# Replacements in a nanobody against an ArsR-family regulator

## The starting design

The target is an ArsR family transcriptional regulator from Pseudomonadota, possibly one domain of a longer protein. ArsR-family proteins are typically small DNA-binding repressors.

Target sequence: MQTEPQLQEVLHALANRHRLMIIRWLADPKAHFPIQRDGDLTEDGVCVSFITDKTGLSQPTVTTHMQVLAKAGLVIPTRIKNWVYYRLNDAVAEQFLGELGALLRRS

The binder is a nanobody, a single antibody domain that contacts its target mainly through three loops, CDR1, CDR2 and CDR3. Its residues are numbered sequentially along the chain, not by an antibody scheme.

Starting binder sequence: QVQLVESGGGLVQPGGSLRLSCAASGSISGPNDQGWYRQAPGEQRESVASMMRDGLTAYADSVKGRFTISRDNAKNTVALQMNSLKPEDTAVYYCHALAFRGDTHHDYWGQGTQVTVSS

In silico complex, binder last:
């Protein structure tokens, strides 16, 4: 179960409009990304090149955003050939929602 | 300003064919990708066929060998040829483009065209 510092890390990782949008896309990747030639959108995640294209940012900038998300545990990187693929870490996302809910609710 | 407009949908018998077309009503410069998504009743939207800027294509496994995406760069149109149609191909089909407008990327979506495959 996450402690208070890890809750802060997830909140920090989400406190950016690009990272929030990336997470929204990764929560339903089939609805937002075309079929990949390598890697399954759900099982392996979304190629960093597709994320880069969709944000319109430089690839080094997207890589930095993905590293912030990965450090917080929100995304899981997988390397296939020469490319990195990212998928949402459902366990961390669910734990974060539970902890945030407990913090904000009084019952 | 920029609108994507689909055409070519309709009702067809199993085994039949349809050709969907998508045209832009404004300027879209050098799209990063173009393609077709579909959404069946009760399902989430998903990519069916895509074409990247460099011309590389990809297809959902369920349509490989039956569907073909093509592009006319001079007219800025994208088409989806759908052959050997099956009842499970019944869905609303959406045209999509990821492209620059000015100096930012934009997702452009059509309103959708209904394809119904039924006996």
């Amino acid at each position: 179960m996450q402690t208070e510092p890890q809750l802060q890390e997830v909140l920090h990782a989400l406190a950016n409009r690009h990272r929030l949008m990336i997470i929204r896309w990764l929560a339903d990747p089939k609805a937002h990304f075309p079929i990949q030639r390598d890697g399954d959108l759900t099982e392996d995640g979304v190629c960093v090149s597709f994320i880069t294209d969709k944000t319109g940012l430089s690839q080094p900038t997207v890589t930095t955003h993905m590293q912030v998300l990965a450090k917080a545990g929100l995304v899981i990187p997988t390397r296939i050939k020469n490319w990195v693929y990212y998928r949402l870490n459902d366990a961390v996302a669910e734990q974060f929602l539970g902890e945030l809910g407990a913090l904000l609710r009084r019952s | 300003q920029v609108q994507l407009v689909e055409s070519g949908g309709g009702l067809v018998q199993p085994g039949g064919s349809l050709r969907l077309s998508c045209a832009a009503s404004g300027s879209i410069s050098g799209p990063n990708d173009q393609g077709w998504y579909r959404q069946a009743p009760g399902e989430q939207r998903e990519s069916v066929a895509s074409m990247m800027r460099d011309g590389l294509t990809a297809y959902a496994d369920s349509v490989k060998g039956r569907f073909t995406i093509s592009r006319d760069n001079a007219k800025n149109t994208v088409a989806l040829q759908m052959n050997s149609l099956k009842p499970e191909d019944t869905a609303v089909y959406y045209c999509h483009a990821l492209a620059f407008r000015g100096d930012t990327h934009h997702d452009y979506w059509g309103q959708g065209t209904q394809v119904t495959v039924s006996s």

Structures and outcomes alike are computed, not measured: the effect of each replacement is inferred from how a structure prediction model rates the interface.

In the starting model, the nanobody sits against two neighboring parts of the target. One is a loop containing Phe33, Pro34, Ile35 and Arg37; the other is a helical stretch with Phe50, Asp53 and Lys54, ending near Gly56. Framework residues Tyr37 and Ser47 lie against the loop, and the Arg45 side chain hydrogen-bonds to the backbone of target Ala31. In CDR2, Met52 touches target Pro34 and Phe50, while the backbone of Thr57 hydrogen-bonds to target Arg37. In CDR3, Leu98 rests on target Asp53 and Lys54, His105 hydrogen-bonds to the backbone of target Asp53, and Asp107 forms a salt bridge with target Lys54.

Each trial changes the best design so far, called the parent.

## Trial 1: D33Y/S50L/H105P

This trial replaces Asp33 in CDR1, Ser50 in CDR2 and His105 in CDR3. Together the replacements are predicted to be advantageous, and the triple variant becomes the parent.

Asp33 and Ser50 make only slight contact with the target loop. Tyr33 and Leu50 both lie against target Pro34 and Phe50, a greasy patch that probably suits them better than a charged or small polar side chain. Pro105 gives up histidine's hydrogen bond but rests on target Lys54, Thr55 and Gly56. The three arrive together, so none can be credited alone.

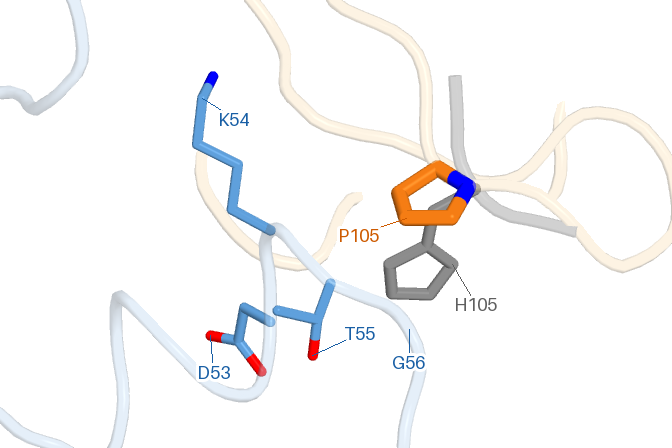
H105P in close-up, with the old side chain gray, the new one orange and target residues Asp53, Lys54, Thr55 and Gly56 blue. Each close-up shows one of several predicted models, with close polar atoms joined by dashes; the description keeps to bonds found in a majority of the models.

## Trial 2: N32T/T57V/F100Y

Here Asn32 in CDR1, Thr57 in CDR2 and Phe100 in CDR3 change together. The combination comes out far behind the parent in the prediction, so the parent stays.

In the parent, Asn32 touches target Asp53, the Thr57 backbone hydrogen-bonds to target Arg37, and Phe100 lies against target Gly56. The model settles on no reliable placement for the variant, so its new contacts cannot be read. The replacements look mild on paper, and the parent's contacts do not show which one is to blame.

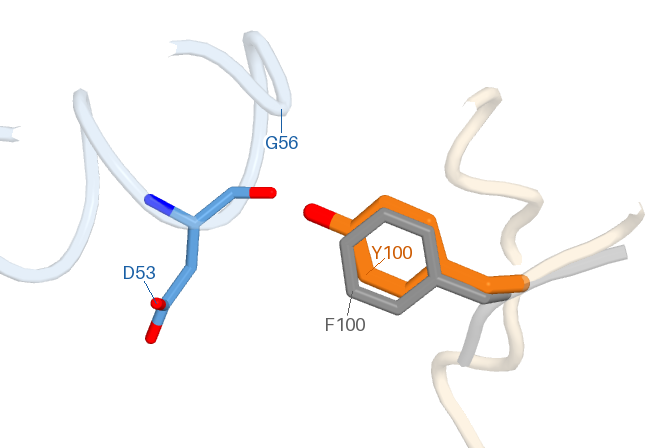
F100Y, with the variant laid onto the earlier design's pose, near target residues Asp53 and Gly56.

## Trial 3: Y33I/L56W/T57V

Tyr33 in CDR1 becomes isoleucine, while in CDR2 Leu56 becomes tryptophan and Thr57 becomes valine. This set is predicted to be severely damaging, and the parent is kept.

The parent's Tyr33 covers target Pro34 and Phe50, and its Leu56 lies on target Arg37, beside the Thr57 backbone hydrogen bond. No trustworthy binding position emerges for the variant. Isoleucine keeps the greasy character at 33 but loses the aromatic ring, which may matter here; the companion replacements leave that unproven.

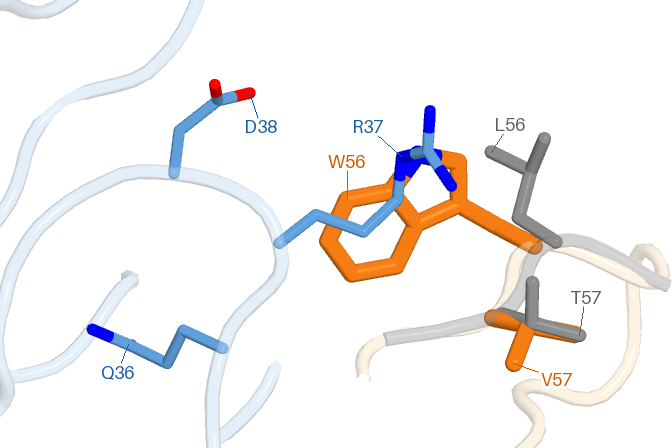
L56W and T57V, with the variant laid onto the earlier design's pose, near target residues Gln36, Arg37 and Asp38.

## Trial 4: Y33S/F100W/P105A

The replacements are Tyr33 to serine in CDR1, and Phe100 to tryptophan and Pro105 to alanine in CDR3. In the prediction, the variant falls far short of the parent, which remains in place.

Tyr33 covers target Pro34 and Phe50, Phe100 touches target Gly56, and Pro105 rests on target Lys54, Thr55 and Gly56. Serine and alanine are both smaller than what they replace, so lost contact surface is a plausible cause. With the variant's placement unresolved, that remains an inference about the set.

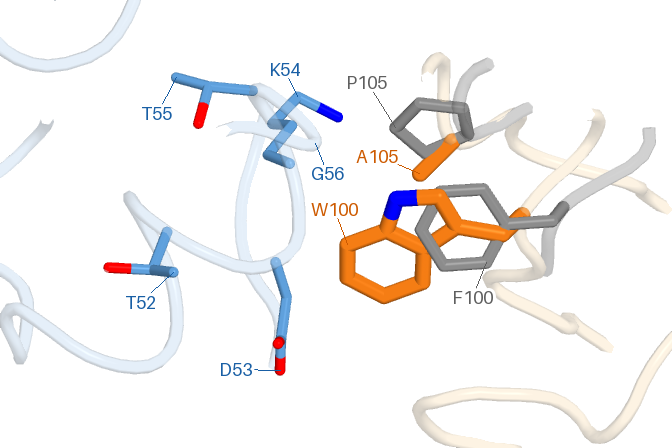
P105A and F100W, with the variant laid onto the earlier design's pose, near target residues Thr52, Asp53, Lys54, Thr55 and Gly56.

## Trial 5: P31L

A single replacement swaps Pro31, in CDR1, for leucine. It is predicted to be strongly damaging, and the parent is retained.

Pro31 has no lasting contact with the target, so the interface does not explain the result. Proline is unusually rigid, and losing it might alter the shape of a loop that also carries Asn32 and Tyr33. The model offers no dependable pose in which to check this.

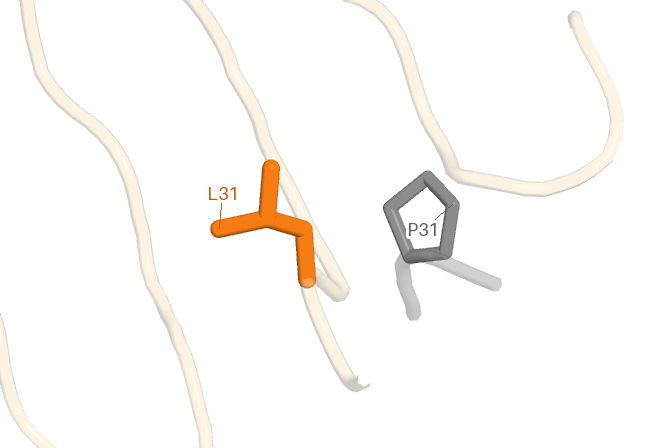
P31L in close-up; no target residue is close enough to be drawn.

## Trial 6: T104I

Thr104, in CDR3 next to Pro105, becomes isoleucine. The variant comes out far behind in the prediction, and the parent carries on.

Like Pro31, Thr104 makes no steady contact with the target. The replacement trades a polar side chain for a greasy one, but nothing in the contacts says why that should cost so much, and the variant's own pose is too uncertain to help. A residue beside the interface can evidently matter to the prediction without touching the target.

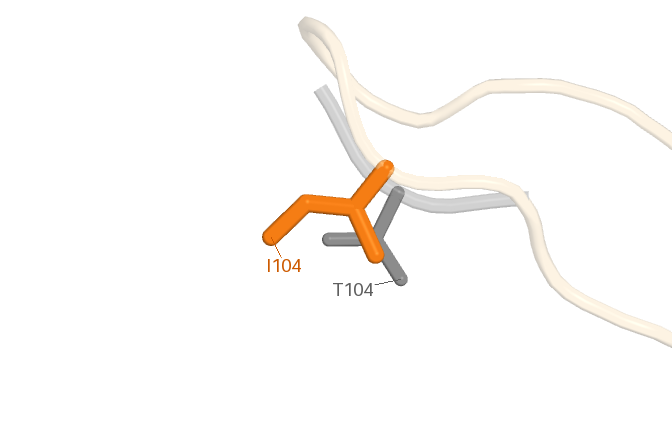
T104I in close-up; no target residue is close enough to be drawn.

## Trial 7: N32I/L50S/F100S

Asn32 becomes isoleucine, Leu50 returns to the starting serine, and Phe100 becomes serine. Taken together, they are predicted to be tolerated: the variant roughly matches the parent, but does not replace it.

Ile32 still touches target Asp53. Ser50 exchanges leucine's cover over target Pro34 and Phe50 for a side-chain hydrogen bond to the backbone of target Ile35, and Ser100 has no steady target contact. The new hydrogen bond may offset some of the lost greasy contact. At the least, Leu50 and Phe100 do not look indispensable in this combination.

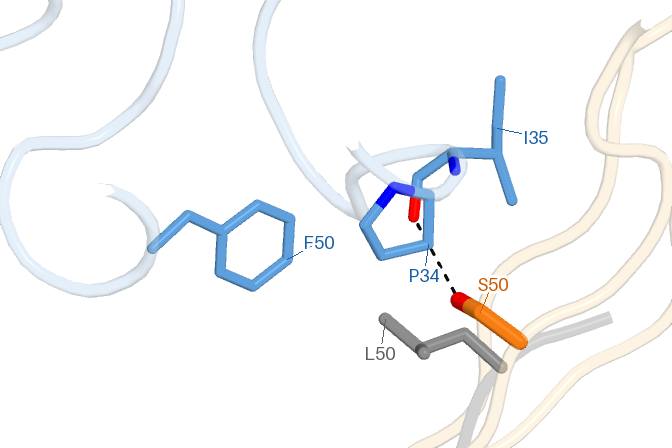
L50S in close-up, near target residues Pro34, Ile35 and Phe50.

## Trial 8: T57Q/A58F/L98D

Two neighbors in CDR2, Thr57 and Ala58, become glutamine and phenylalanine, and Leu98 in CDR3 becomes aspartate. The outcome is a large predicted loss, so the parent is unchanged.

Thr57 and Ala58 both meet target Arg37 in the parent, and Leu98 lies against target Asp53. An aspartate at 98 would put a negative charge near another negative charge, a likely source of repulsion. The variant has no well-defined pose, however, and the CDR2 replacements may contribute as much.

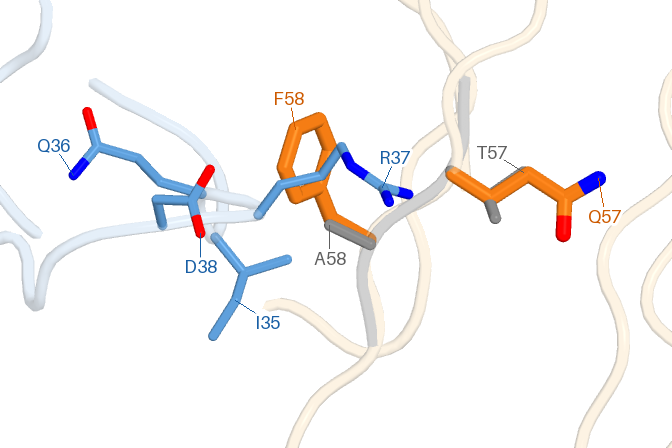
A58F and T57Q, with the variant laid onto the earlier design's pose, near target residues Ile35, Gln36, Arg37 and Asp38.

## Trial 9: N32K

Asn32, in CDR1, becomes lysine and nothing else changes. This replacement comes out ahead in the prediction, and the variant is the new parent.

Asn32 already touches target Asp53. Lys32 keeps that contact and adds a salt bridge to the same residue. The simplest reading is that a positive side chain suits this acidic spot better than a neutral one, and because the replacement is made alone, the gain belongs to it.

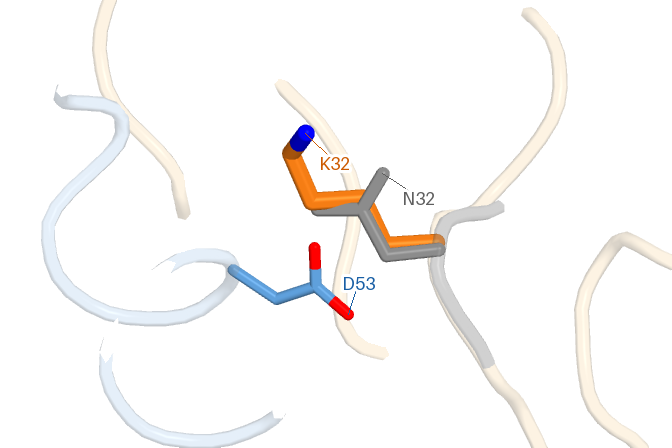
N32K in close-up, near target residue Asp53.

## Trial 10: D103G

Asp103, in CDR3, becomes glycine. The replacement is predicted to be neutral, level with the parent, which stays.

Neither residue has a steady contact with the target, which fits the small effect. The salt bridge between Lys32 and target Asp53 is missing from this model, although Lys32 itself is unchanged. Its absence without a clear penalty is a caution against reading too much into any single modelled contact.

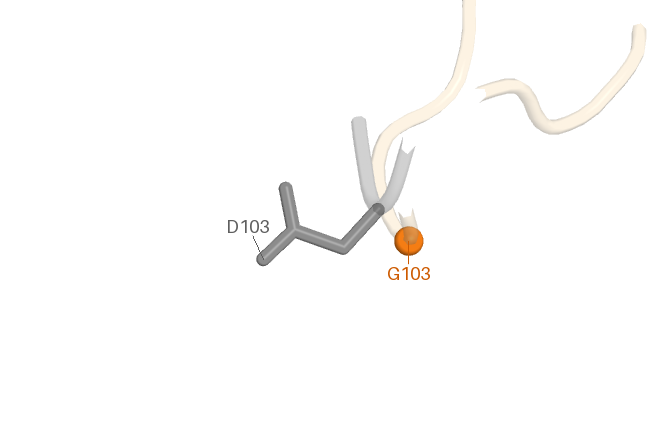
D103G in close-up; no target residue is close enough to be drawn.

## Trial 11: K32D/T57E/A58M

Lys32 in CDR1 becomes aspartate, and in CDR2 Thr57 becomes glutamate and Ala58 methionine. The prediction puts this variant far behind, and the parent holds.

Asp32 would face target Asp53 with like charge where the parent has a salt bridge, so repulsion is a reasonable suspect. Thr57 and Ala58, which meet target Arg37 in the parent, change at the same time, and no firm pose is available to separate the effects.

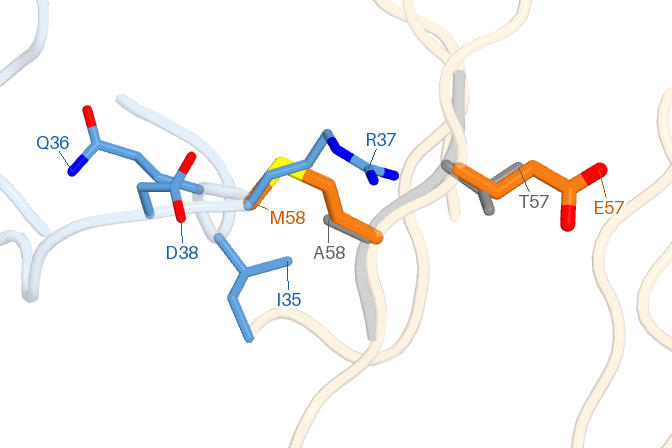
A58M and T57E, with the variant laid onto the earlier design's pose, near target residues Ile35, Gln36, Arg37 and Asp38.

## Trial 12: K32R/L50I/D107Q

Lys32 becomes arginine, Leu50 becomes isoleucine, and Asp107 in CDR3 becomes glutamine. The set is predicted to be heavily damaging and is not carried forward.

Arginine keeps the positive charge at 32, and isoleucine stays greasy at 50. Glutamine, though, has no charge with which to maintain Asp107's salt bridge to target Lys54. That makes D107Q a natural suspect, but not a proven one, since the variant's placement is unclear.

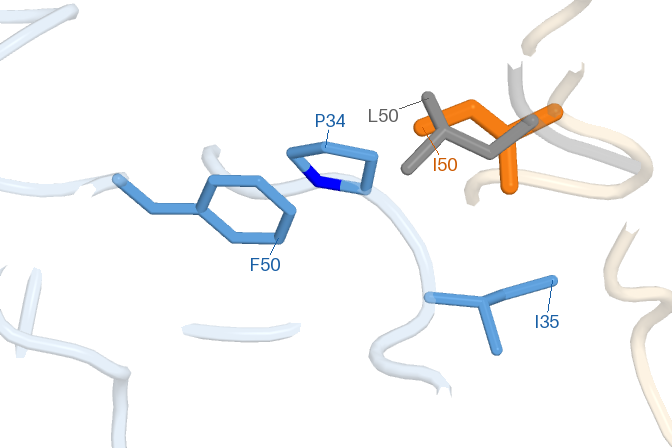
L50I in close-up, near target residues Pro34, Ile35 and Phe50.

## Trial 13: Y59M

Tyr59, toward the end of CDR2, becomes methionine. The change is predicted to be tolerated, with no real difference from the parent, which is kept.

Tyr59 only grazes target Ile35, and Met59 does the same. With so little contact at stake, a small effect is unsurprising. The salt bridge from Lys32 to target Asp53 is again absent, and again without a clear cost.

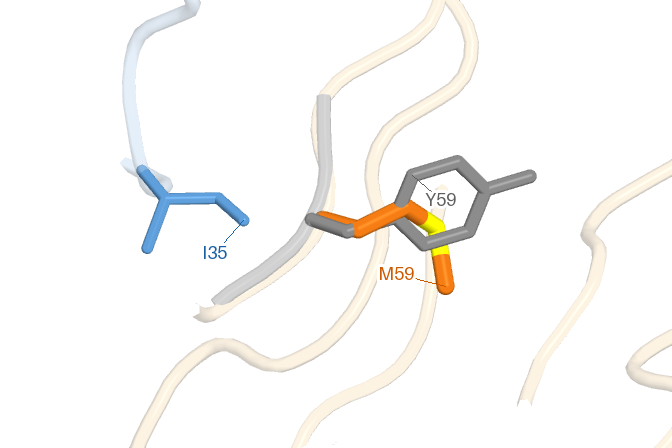
Y59M in close-up, near target residue Ile35.

## Trial 14: Y33F

Tyr33 becomes phenylalanine, a replacement that removes only the hydroxyl group. Even so, it is predicted to be strongly damaging, and the parent stays.

Phenylalanine keeps the aromatic ring that could cover target Pro34 and Phe50, so greasy contact alone does not account for the result. The hydroxyl appears to matter, yet the parent's contacts show no target partner for it, and the variant lacks a reliable pose. The reason remains open.

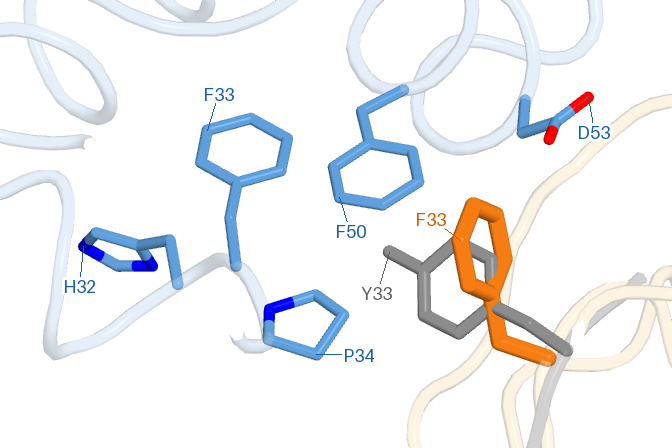
Y33F, with the variant laid onto the earlier design's pose, near target residues His32, Phe33, Pro34, Phe50 and Asp53.

## Trial 15: Y33W/L56Y/T57I

Tyr33 becomes tryptophan, Leu56 tyrosine and Thr57 isoleucine. The trio comes out far behind in the prediction, leaving the parent in place.

This time the variant's contacts can be read. Trp33 touches target Phe33, Pro34, Asp53 and Lys54 and hydrogen-bonds to Asp53, so it gains contacts. Meanwhile the binder shifts: Tyr56 moves from target Arg37 to Phe50, Ile57 has no steady contact, and Ala58 leaves Arg37. The larger ring may not fit the parent's arrangement, though the three changes cannot be separated.

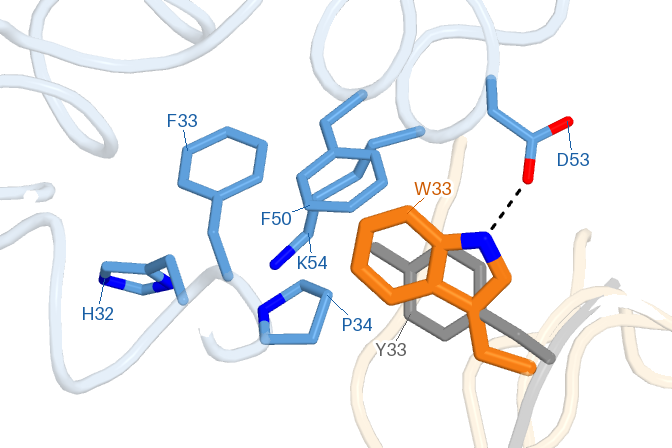
Y33W, with the old binder laid onto the new pose, near target residues His32, Phe33, Pro34, Phe50, Asp53 and Lys54.

## Trial 16: L56D/L98Y/P105K

Leu56 in CDR2 becomes aspartate, while Leu98 and Pro105 in CDR3 become tyrosine and lysine. Despite some new polar contacts, the variant is predicted to be much worse than the parent, which continues.

Asp56 forms a salt bridge with target Arg37, and the Lys105 side chain hydrogen-bonds to the backbone of target Asp53 and Lys54. In exchange, the Thr57 backbone hydrogen bond and Asp107's salt bridge to target Lys54 disappear. Lys105 brings a positive charge close to Lys54, which may disturb that pairing.

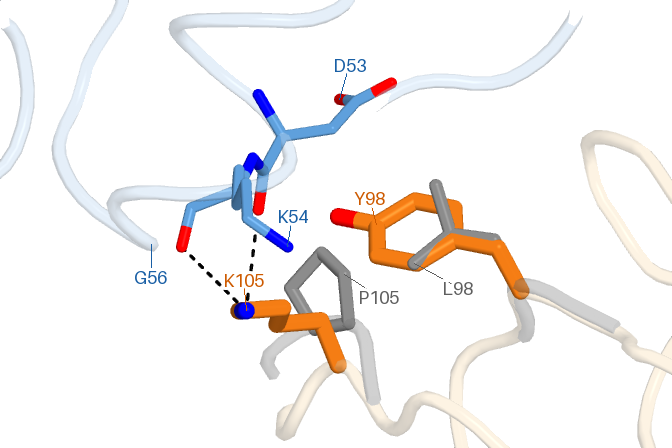
P105K and L98Y, with the old binder laid onto the new pose, near target residues Asp53, Lys54 and Gly56.

## Trial 17: Y33M

Tyr33 becomes methionine, on its own. The prediction marks this as strongly damaging, and the parent is not replaced.

Methionine is greasy and flexible but has neither tyrosine's ring nor its hydroxyl. Either loss could weaken the cover over target Pro34 and Phe50. The model gives no settled pose to decide between them.

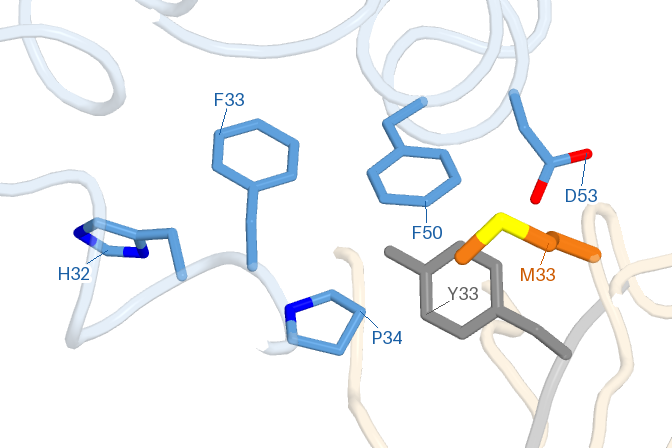
Y33M in close-up, near target residues His32, Phe33, Pro34, Phe50 and Asp53.

## Trial 18: K32R

Lys32 becomes arginine, this time without companions. It is predicted to be neutral, about equal to the parent, so lysine stays.

Arg32 keeps both the contact and the salt bridge with target Asp53, as expected when one positive side chain stands in for another. This also suggests that the heavy loss in trial 12 does not come from K32R by itself.

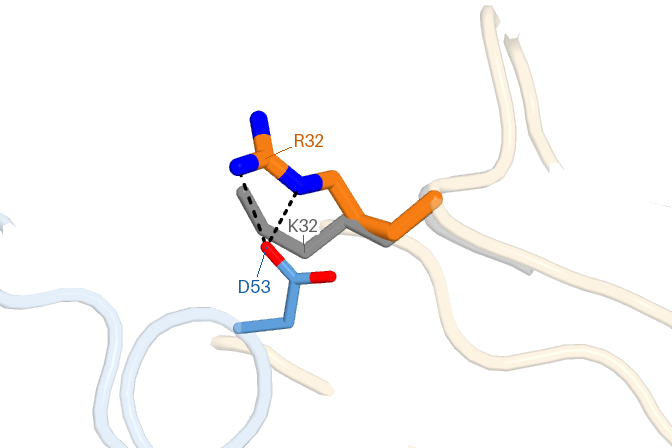
K32R in close-up, near target residue Asp53.

## Trial 19: L50S/M52F/L98M

Leu50 becomes serine and Met52 phenylalanine, both in CDR2, and Leu98 in CDR3 becomes methionine. The combination is predicted to be severely damaging, and the parent stands.

Ser50 again hydrogen-bonds to the backbone of target Ile35, Phe52 reaches target Arg37 and Phe50, and Met98 still touches target Asp53. Lost are Leu50's greasy contacts, the Thr57 backbone hydrogen bond and Pro105's contact with target Lys54. The bulkier Phe52 may crowd CDR2, but the contacts do not settle the cause.

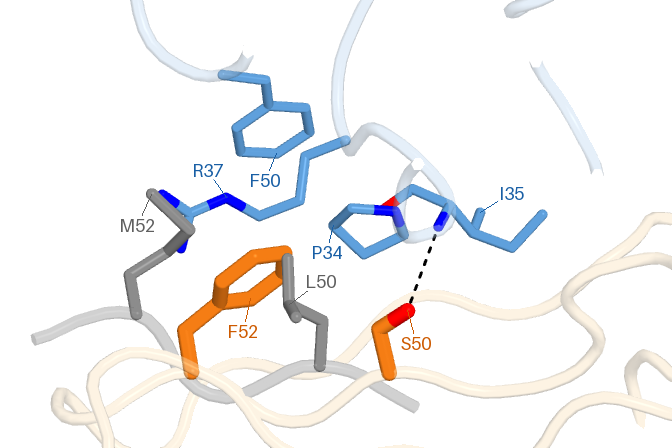
L50S and M52F in close-up, near target residues Pro34, Ile35, Arg37 and Phe50.

## The final design

The best design overall is the parent from trial 9, which carries N32K/D33Y/S50L/H105P relative to the start. It is predicted to be far better than the starting design, with moderate confidence in its interface. Whether it binds in reality is unknown.

Final binder sequence: QVQLVESGGGLVQPGGSLRLSCAASGSISGPKYQGWYRQAPGEQRESVALMMRDGLTAYADSVKGRFTISRDNAKNTVALQMNSLKPEDTAVYYCHALAFRGDTPHDYWGQGTQVTVSS

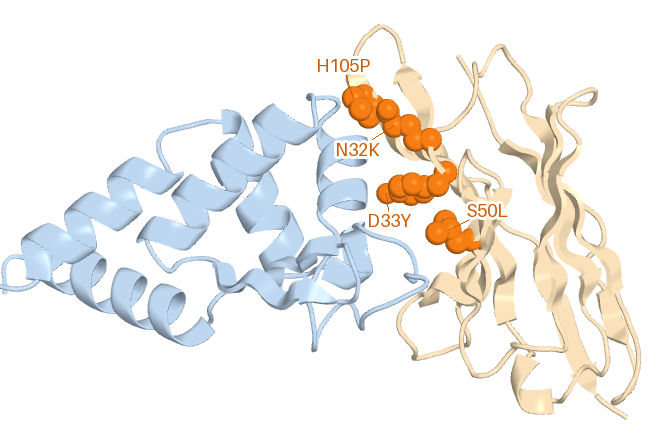
The whole final complex, with the target pale blue, the binder pale orange and the side chains that differ from the start shown as orange spheres.

## What this target wants from a binder

The predictions favor a positive side chain at position 32, facing target Asp53. Lysine improves on asparagine, arginine does equally well, and an acidic residue is best avoided.

At 33, they favor tyrosine over target Pro34 and Phe50. Every later replacement there accompanies a large loss, and phenylalanine and methionine do so alone. A greasy or aromatic side chain is therefore not enough, though the contacts do not reveal what the hydroxyl does.

Position 50 is less certain. Leucine belongs to the best design and suits the same greasy patch, but serine is tolerated in one combination and present in a failing one.

In CDR3, the predictions favor keeping Leu98 against target Asp53, Pro105 beside target Lys54, Thr55 and Gly56, and a negative charge at 107 to pair with Lys54. Near target Arg37, they favor leaving Leu56, Thr57 and Ala58 alone. Changes at these positions were tested only in groups, so their individual importance is unproven.

Residues away from the contact surface need care too. Pro31 and Thr104 are costly to replace in the forms tried, whereas Asp103 and Tyr59 each accept one. Finally, new contacts do not guarantee a better design: trials 15 and 16 both gain some, yet lose others that the parent's arrangement had kept.